Q: The target is an IrrE N-terminal-like domain-containing protein from Bacillota: MNGILEFIKEVCEDLCISIPDSIVTDDKKFNQGTQLAALAYENEKSILYLRTKYEYGDVDMAFAIAHELRHKYQIDTHVFDFDNYKTSDKLSIREYNLQSEEVDANAYAYIVLLDFFKLKVDFKLLLKDDVVADTIMKRVDVIVENEYEYE

The starting design is a 92-residue minibinder: GFFIRRDGSASSEGLTPQERRLKVAARKSAILLLIYYREAEKDPKVREVLRNIRSANAEQLREYARVLIEQLKKIDKPVARRKIKILRKLLQ

What is the site like?

A: It is largely helical, with hydrophobic target residues such as Leu114 and Val144 among acidic ones such as Glu10, Asp14 and Asp115. Structures and binding changes here are computed, not measured, and reflect how a structure prediction model rates each variant's interface.

Q: What happens with binder Leu32 to Asn? The leucine, in helix 1, rests on target Val144.

A: Predicted affinity decreases sharply, and no reliable binding pose emerges. A polar amide probably suits this hydrophobic spot poorly.

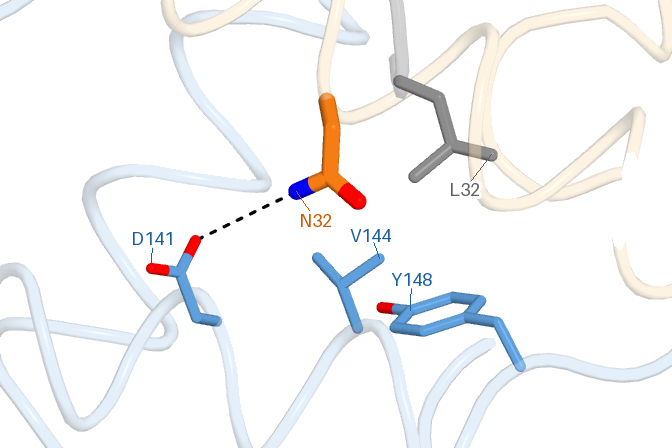
Leu32 to Asn, with the old side chain gray, the new one orange, and target Asp141, Val144 and Tyr148 blue. Dashes in these pictures mark polar contacts in a single prediction; some don't hold up in repeat predictions, and the text doesn't count them.

Q: And Arg27 to Lys, in the same helix? The arginine forms salt bridges with target Asp14 and Asp115.

A: This is predicted to be deleterious. Lysine keeps only the bridge to target Asp14, and the binder shifts. Arginine's longer reach and broader charged group may be needed to span both acids.

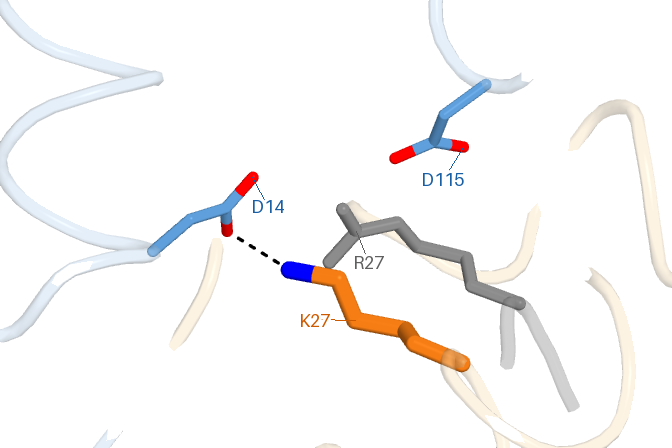
Arg27 to Lys, with target Asp14 and Asp115.

Q: What about Arg5 to Ala, Arg27 to Glu and Ile35 to Gln? Loop residue Arg5 has no lasting contact, Arg27 bridges those acids, and Ile35, in helix 1, meets target Leu114.

A: The combination is predicted to be strongly deleterious, leaving the binder's placement uncertain. Charge repulsion at 27 and lost hydrophobic packing at 35 are plausible causes, but cannot be separated.

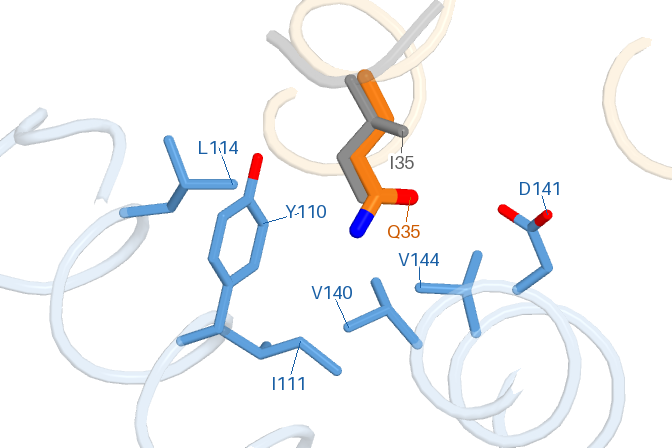
Ile35 to Gln, overlaid on the earlier pose, with target Tyr110, Leu114 and Val144.

Q: Suppose Ile35 to Trp is the only replacement, beside target Leu114?

A: Predicted affinity drops steeply, with no convincing pose. The indole is probably too bulky for the space.

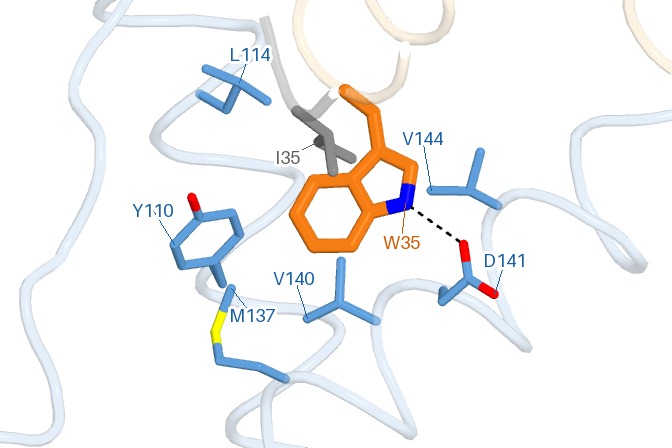
Ile35 to Trp, with target Tyr110, Leu114 and Met137.

Q: How do Ile4 to Asn, Tyr36 to His and Arg54 to Val fare? Loop residue Ile4 grazes target Asp58 and Phe117, and Tyr36, in helix 1, hydrogen-bonds to target Asp141. Arg54, in helix 3, bridges target Glu10 and Asp115 and lies against Phe116.

A: They are predicted to diminish binding greatly, and no dependable complex results. Valine cannot form Arg54's salt bridges, though the other replacements may also hurt.

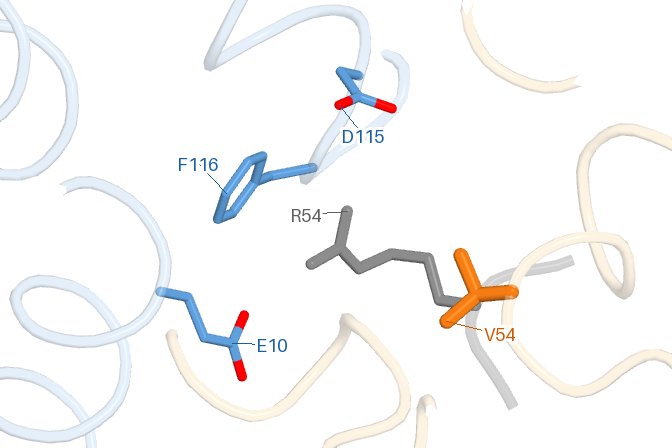
Arg54 to Val, with target Glu10, Asp115 and Phe116.

Q: And Phe2 to Ser, Ile31 to Leu and Leu32 to Ala? Loop residue Phe2 touches target Ile4 and Met61. In helix 1, Ile31 meets target Ile111 and Asp115, and Leu32 meets target Val144.

A: This variant is predicted to be highly deleterious and has no trustworthy pose. Trimming hydrophobic side chains at 2 and 32 is a likely cause, although no replacement is isolated.

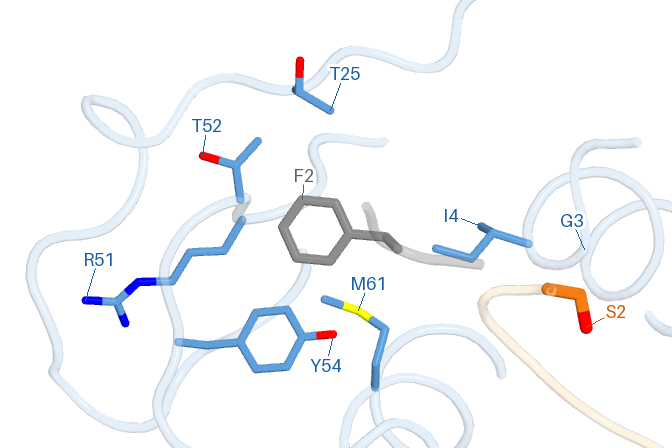
Phe2 to Ser, overlaid on the earlier pose, with target Ile4, Thr52 and Met61.

Q: What does Ile35 to Phe do at the contact with target Leu114?

A: Predicted affinity decreases, though less than with tryptophan. The ring keeps that contact and also reaches target Tyr110, Met137, Val140, Asp141 and Val144. Those extra contacts may reflect crowding more than a good fit.

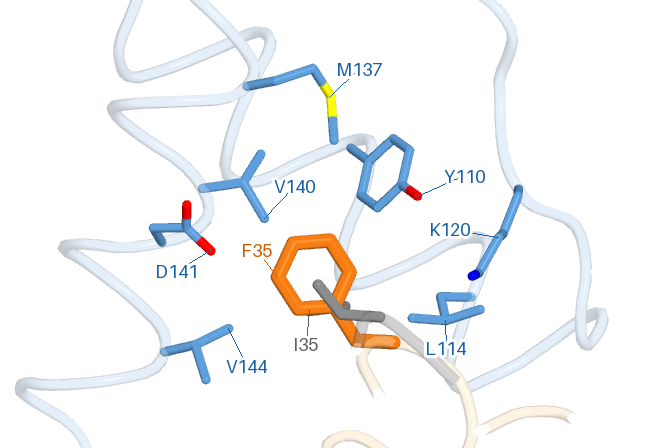
Ile35 to Phe, with target Tyr110, Leu114 and Val144.

Q: What about Leu34 to Arg, Arg54 to His and Val79 to Ile? Leu34, in helix 1, touches target Leu114, and its backbone hydrogen-bonds to target Lys120. Arg54 bridges target Glu10 and Asp115, and Val79, in helix 5, meets target Glu145.

A: Together they are predicted to diminish binding severely, and the pose is unresolved. Possible causes include a positive charge near target Lys120 and the loss of Arg54's bridges.

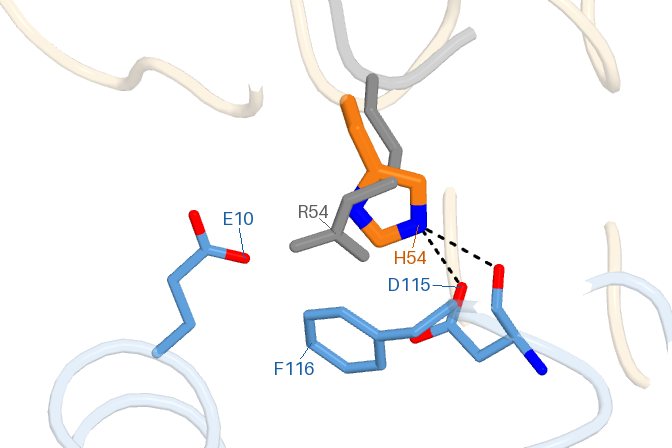
Arg54 to His, with target Glu10, Asp115 and Phe116.

Q: And Ile31 to Val alone, where isoleucine lies against target Ile111 and Asp115?

A: Predicted affinity increases greatly, and this variant replaces the starting design as the incumbent. Valine touches target Asp115 and Tyr148. Being one carbon smaller, it may let helix 1 settle more comfortably against the target.

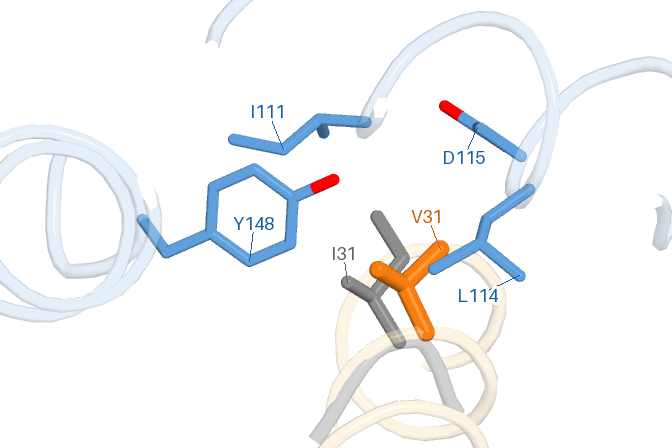
Ile31 to Val, with target Ile111, Asp115 and Tyr148.

Q: With Val31 in place, what of Phe3 to His, Val79 to Asn and Ile86 to Arg? Loop residue Phe3 brushes target Asp58. In helix 5, Val79 meets target Val144 and Glu145, and Ile86 meets target Glu151.

A: The set is predicted to be deleterious. Arg86 gains a salt bridge to target Glu151 and His3 stays marginal, while Asn79 loses target Val144. Binder Leu32 and Lys83 also lose packing against target Tyr148, so the losses seem to outweigh the new bridge.

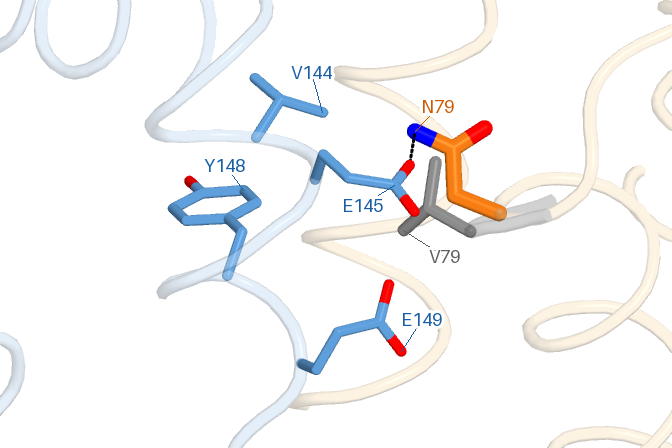
Val79 to Asn, with target Val144, Glu145 and Tyr148.

Q: How about Val31 to Ile, Arg54 to His and Val79 to Ile? Val31 touches target Asp115 and Tyr148, Arg54 bridges target Glu10 and Asp115, and Val79 meets target Val144 and Glu145.

A: Predicted affinity decreases. His54 hydrogen-bonds to target Asp115 but forms no salt bridges, Ile31 regains target Ile111, and Ile79 moves to target Tyr148. Undoing the valine at 31 could account for the decline, so the cost of the others is unclear.

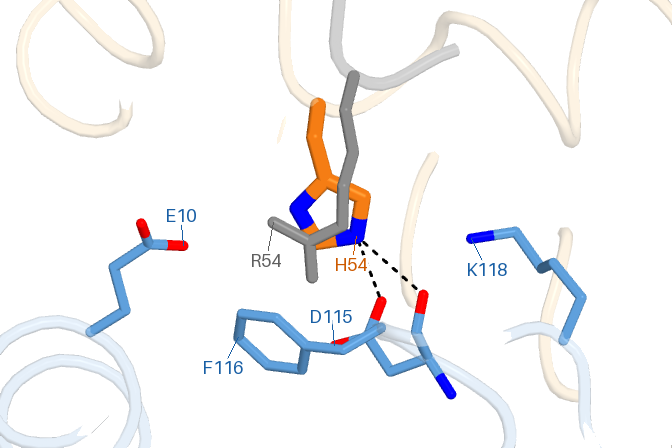
Arg54 to His, with target Glu10, Asp115, Phe116 and Lys118.

Q: And Leu34 to Trp? In the incumbent, the leucine sits against target Leu114 and Lys118.

A: It is predicted to diminish binding. Tryptophan keeps target Leu114 but trades Lys118 for Lys120, and other binder residues lose packing against target Lys118 and Tyr148. Its bulk may unsettle the surrounding interface.

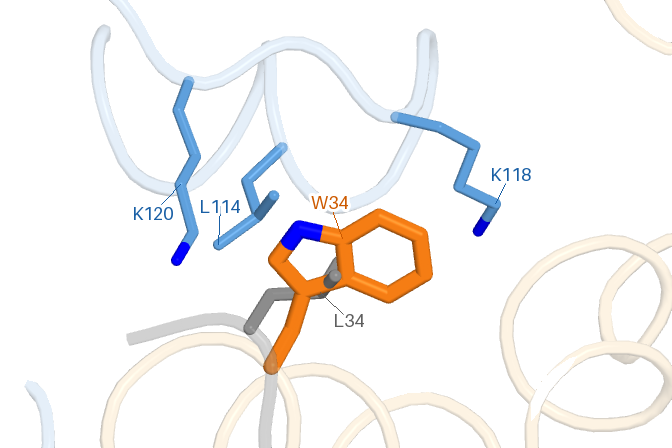
Leu34 to Trp, with target Leu114, Lys118 and Lys120.

Q: What comes of Ile4 to Phe, Ile35 to Val and Arg82 to Met? Binder Ile4 now contacts target Phe7 and Phe117, and Ile35 meets target Leu114. Arg82, in helix 5, bridges target Glu145 and Glu149.

A: This variant is predicted to be deleterious. Phe4 adds contacts with target Asp58 and Ala62, but Val35 only skims the target and Met82 has no stable partner. Those two losses are the likelier causes.

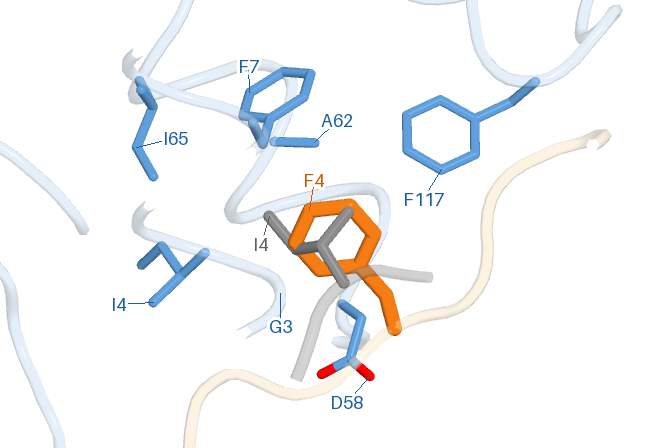
Ile4 to Phe, with target Phe7, Asp58, Ala62 and Phe117.

Q: What if Ile4 to Phe comes with Ser12 to Tyr and Arg38 to Pro? Binder Ile4 contacts target Phe7 and Phe117, loop residue Ser12 has no regular partner, and Arg38, in helix 2, lies against target Lys120.

A: The combination is predicted to be beneficial and becomes the incumbent. Phe4 rests on target Gly3, Ile4 and Phe7, Tyr12 grazes target Glu10, and Pro38 grazes target Lys120. Binder Arg27 gains a bridge to target Glu10. Removing a positive charge beside target Lys120 may help, but no single replacement can take the credit.

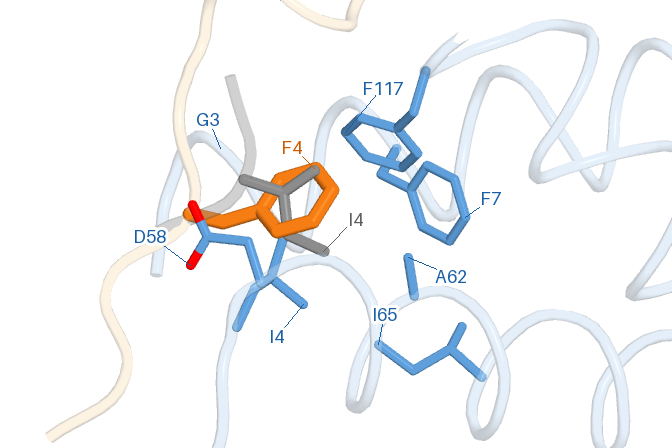
Ile4 to Phe, with target Gly3, Ile4 and Phe7.

Q: From there, what about Phe4 to Asp, Arg6 to Lys and Arg21 to His? Phe4 has those contacts, loop residue Arg6 has no consistent one, and Arg21, in helix 1, bridges target Glu151.

A: The result is predicted to be neutral, so the incumbent stays. Asp4 and His21 make only glancing contact, and Lys6 remains unengaged. Binder Phe2 picks up target Asp58, Val59 and Phe117, which may compensate.

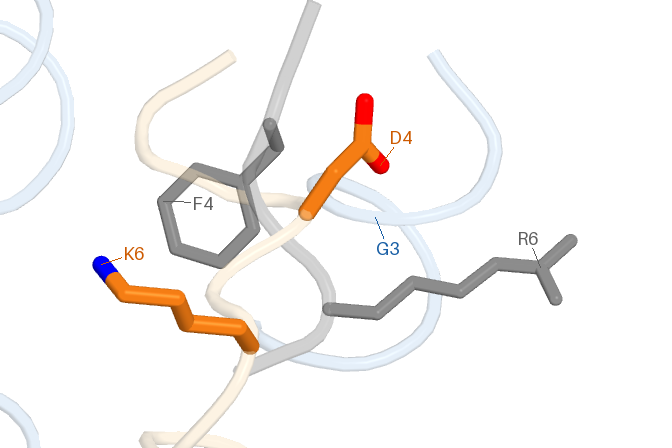
Phe4 to Asp and Arg6 to Lys near target Gly3, with the old binder overlaid on the new pose.

Q: Which design ranks highest overall?

A: The one carrying Ile4 to Phe, Ser12 to Tyr, Ile31 to Val and Arg38 to Pro. Its interface is confidently modelled, and it is predicted to bind far better than the start.

Its sequence is: GFFFRRDGSASYEGLTPQERRLKVAARKSAVLLLIYYPEAEKDPKVREVLRNIRSANAEQLREYARVLIEQLKKIDKPVARRKIKILRKLLQ

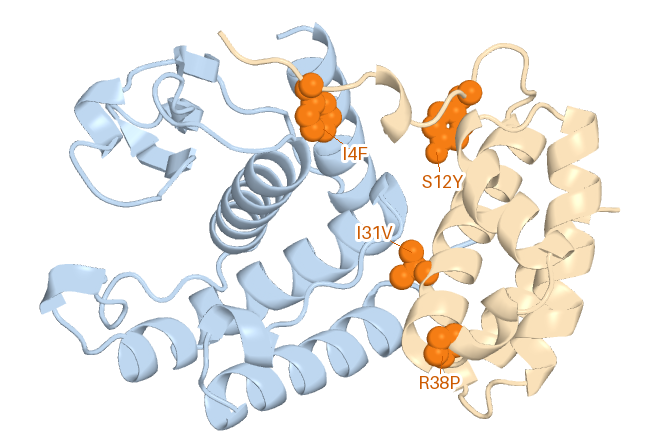
The final complex, with the target pale blue, the binder pale orange and the replaced side chains as orange spheres.

Q: What does this target want from a binder?

A: The predictions favor moderately sized aliphatic side chains along helix 1: Val31, Leu32, Leu34 and Ile35, against target Leu114, Val144 and Tyr148. Valine at 31 is the clearest single gain.

Around that core, they favor arginines facing the target's acids. The evidence is direct for Arg27, while Arg54 and Arg82 are supported only by combined replacements, as are the contacts of Phe2, Tyr36 and Val79. Binder positions 4 and 21 appear more tolerant.

They disfavor aromatic bulk at 34 or 35, a polar residue at 32, even lysine at 27, and possibly positive charge beside target Lys120.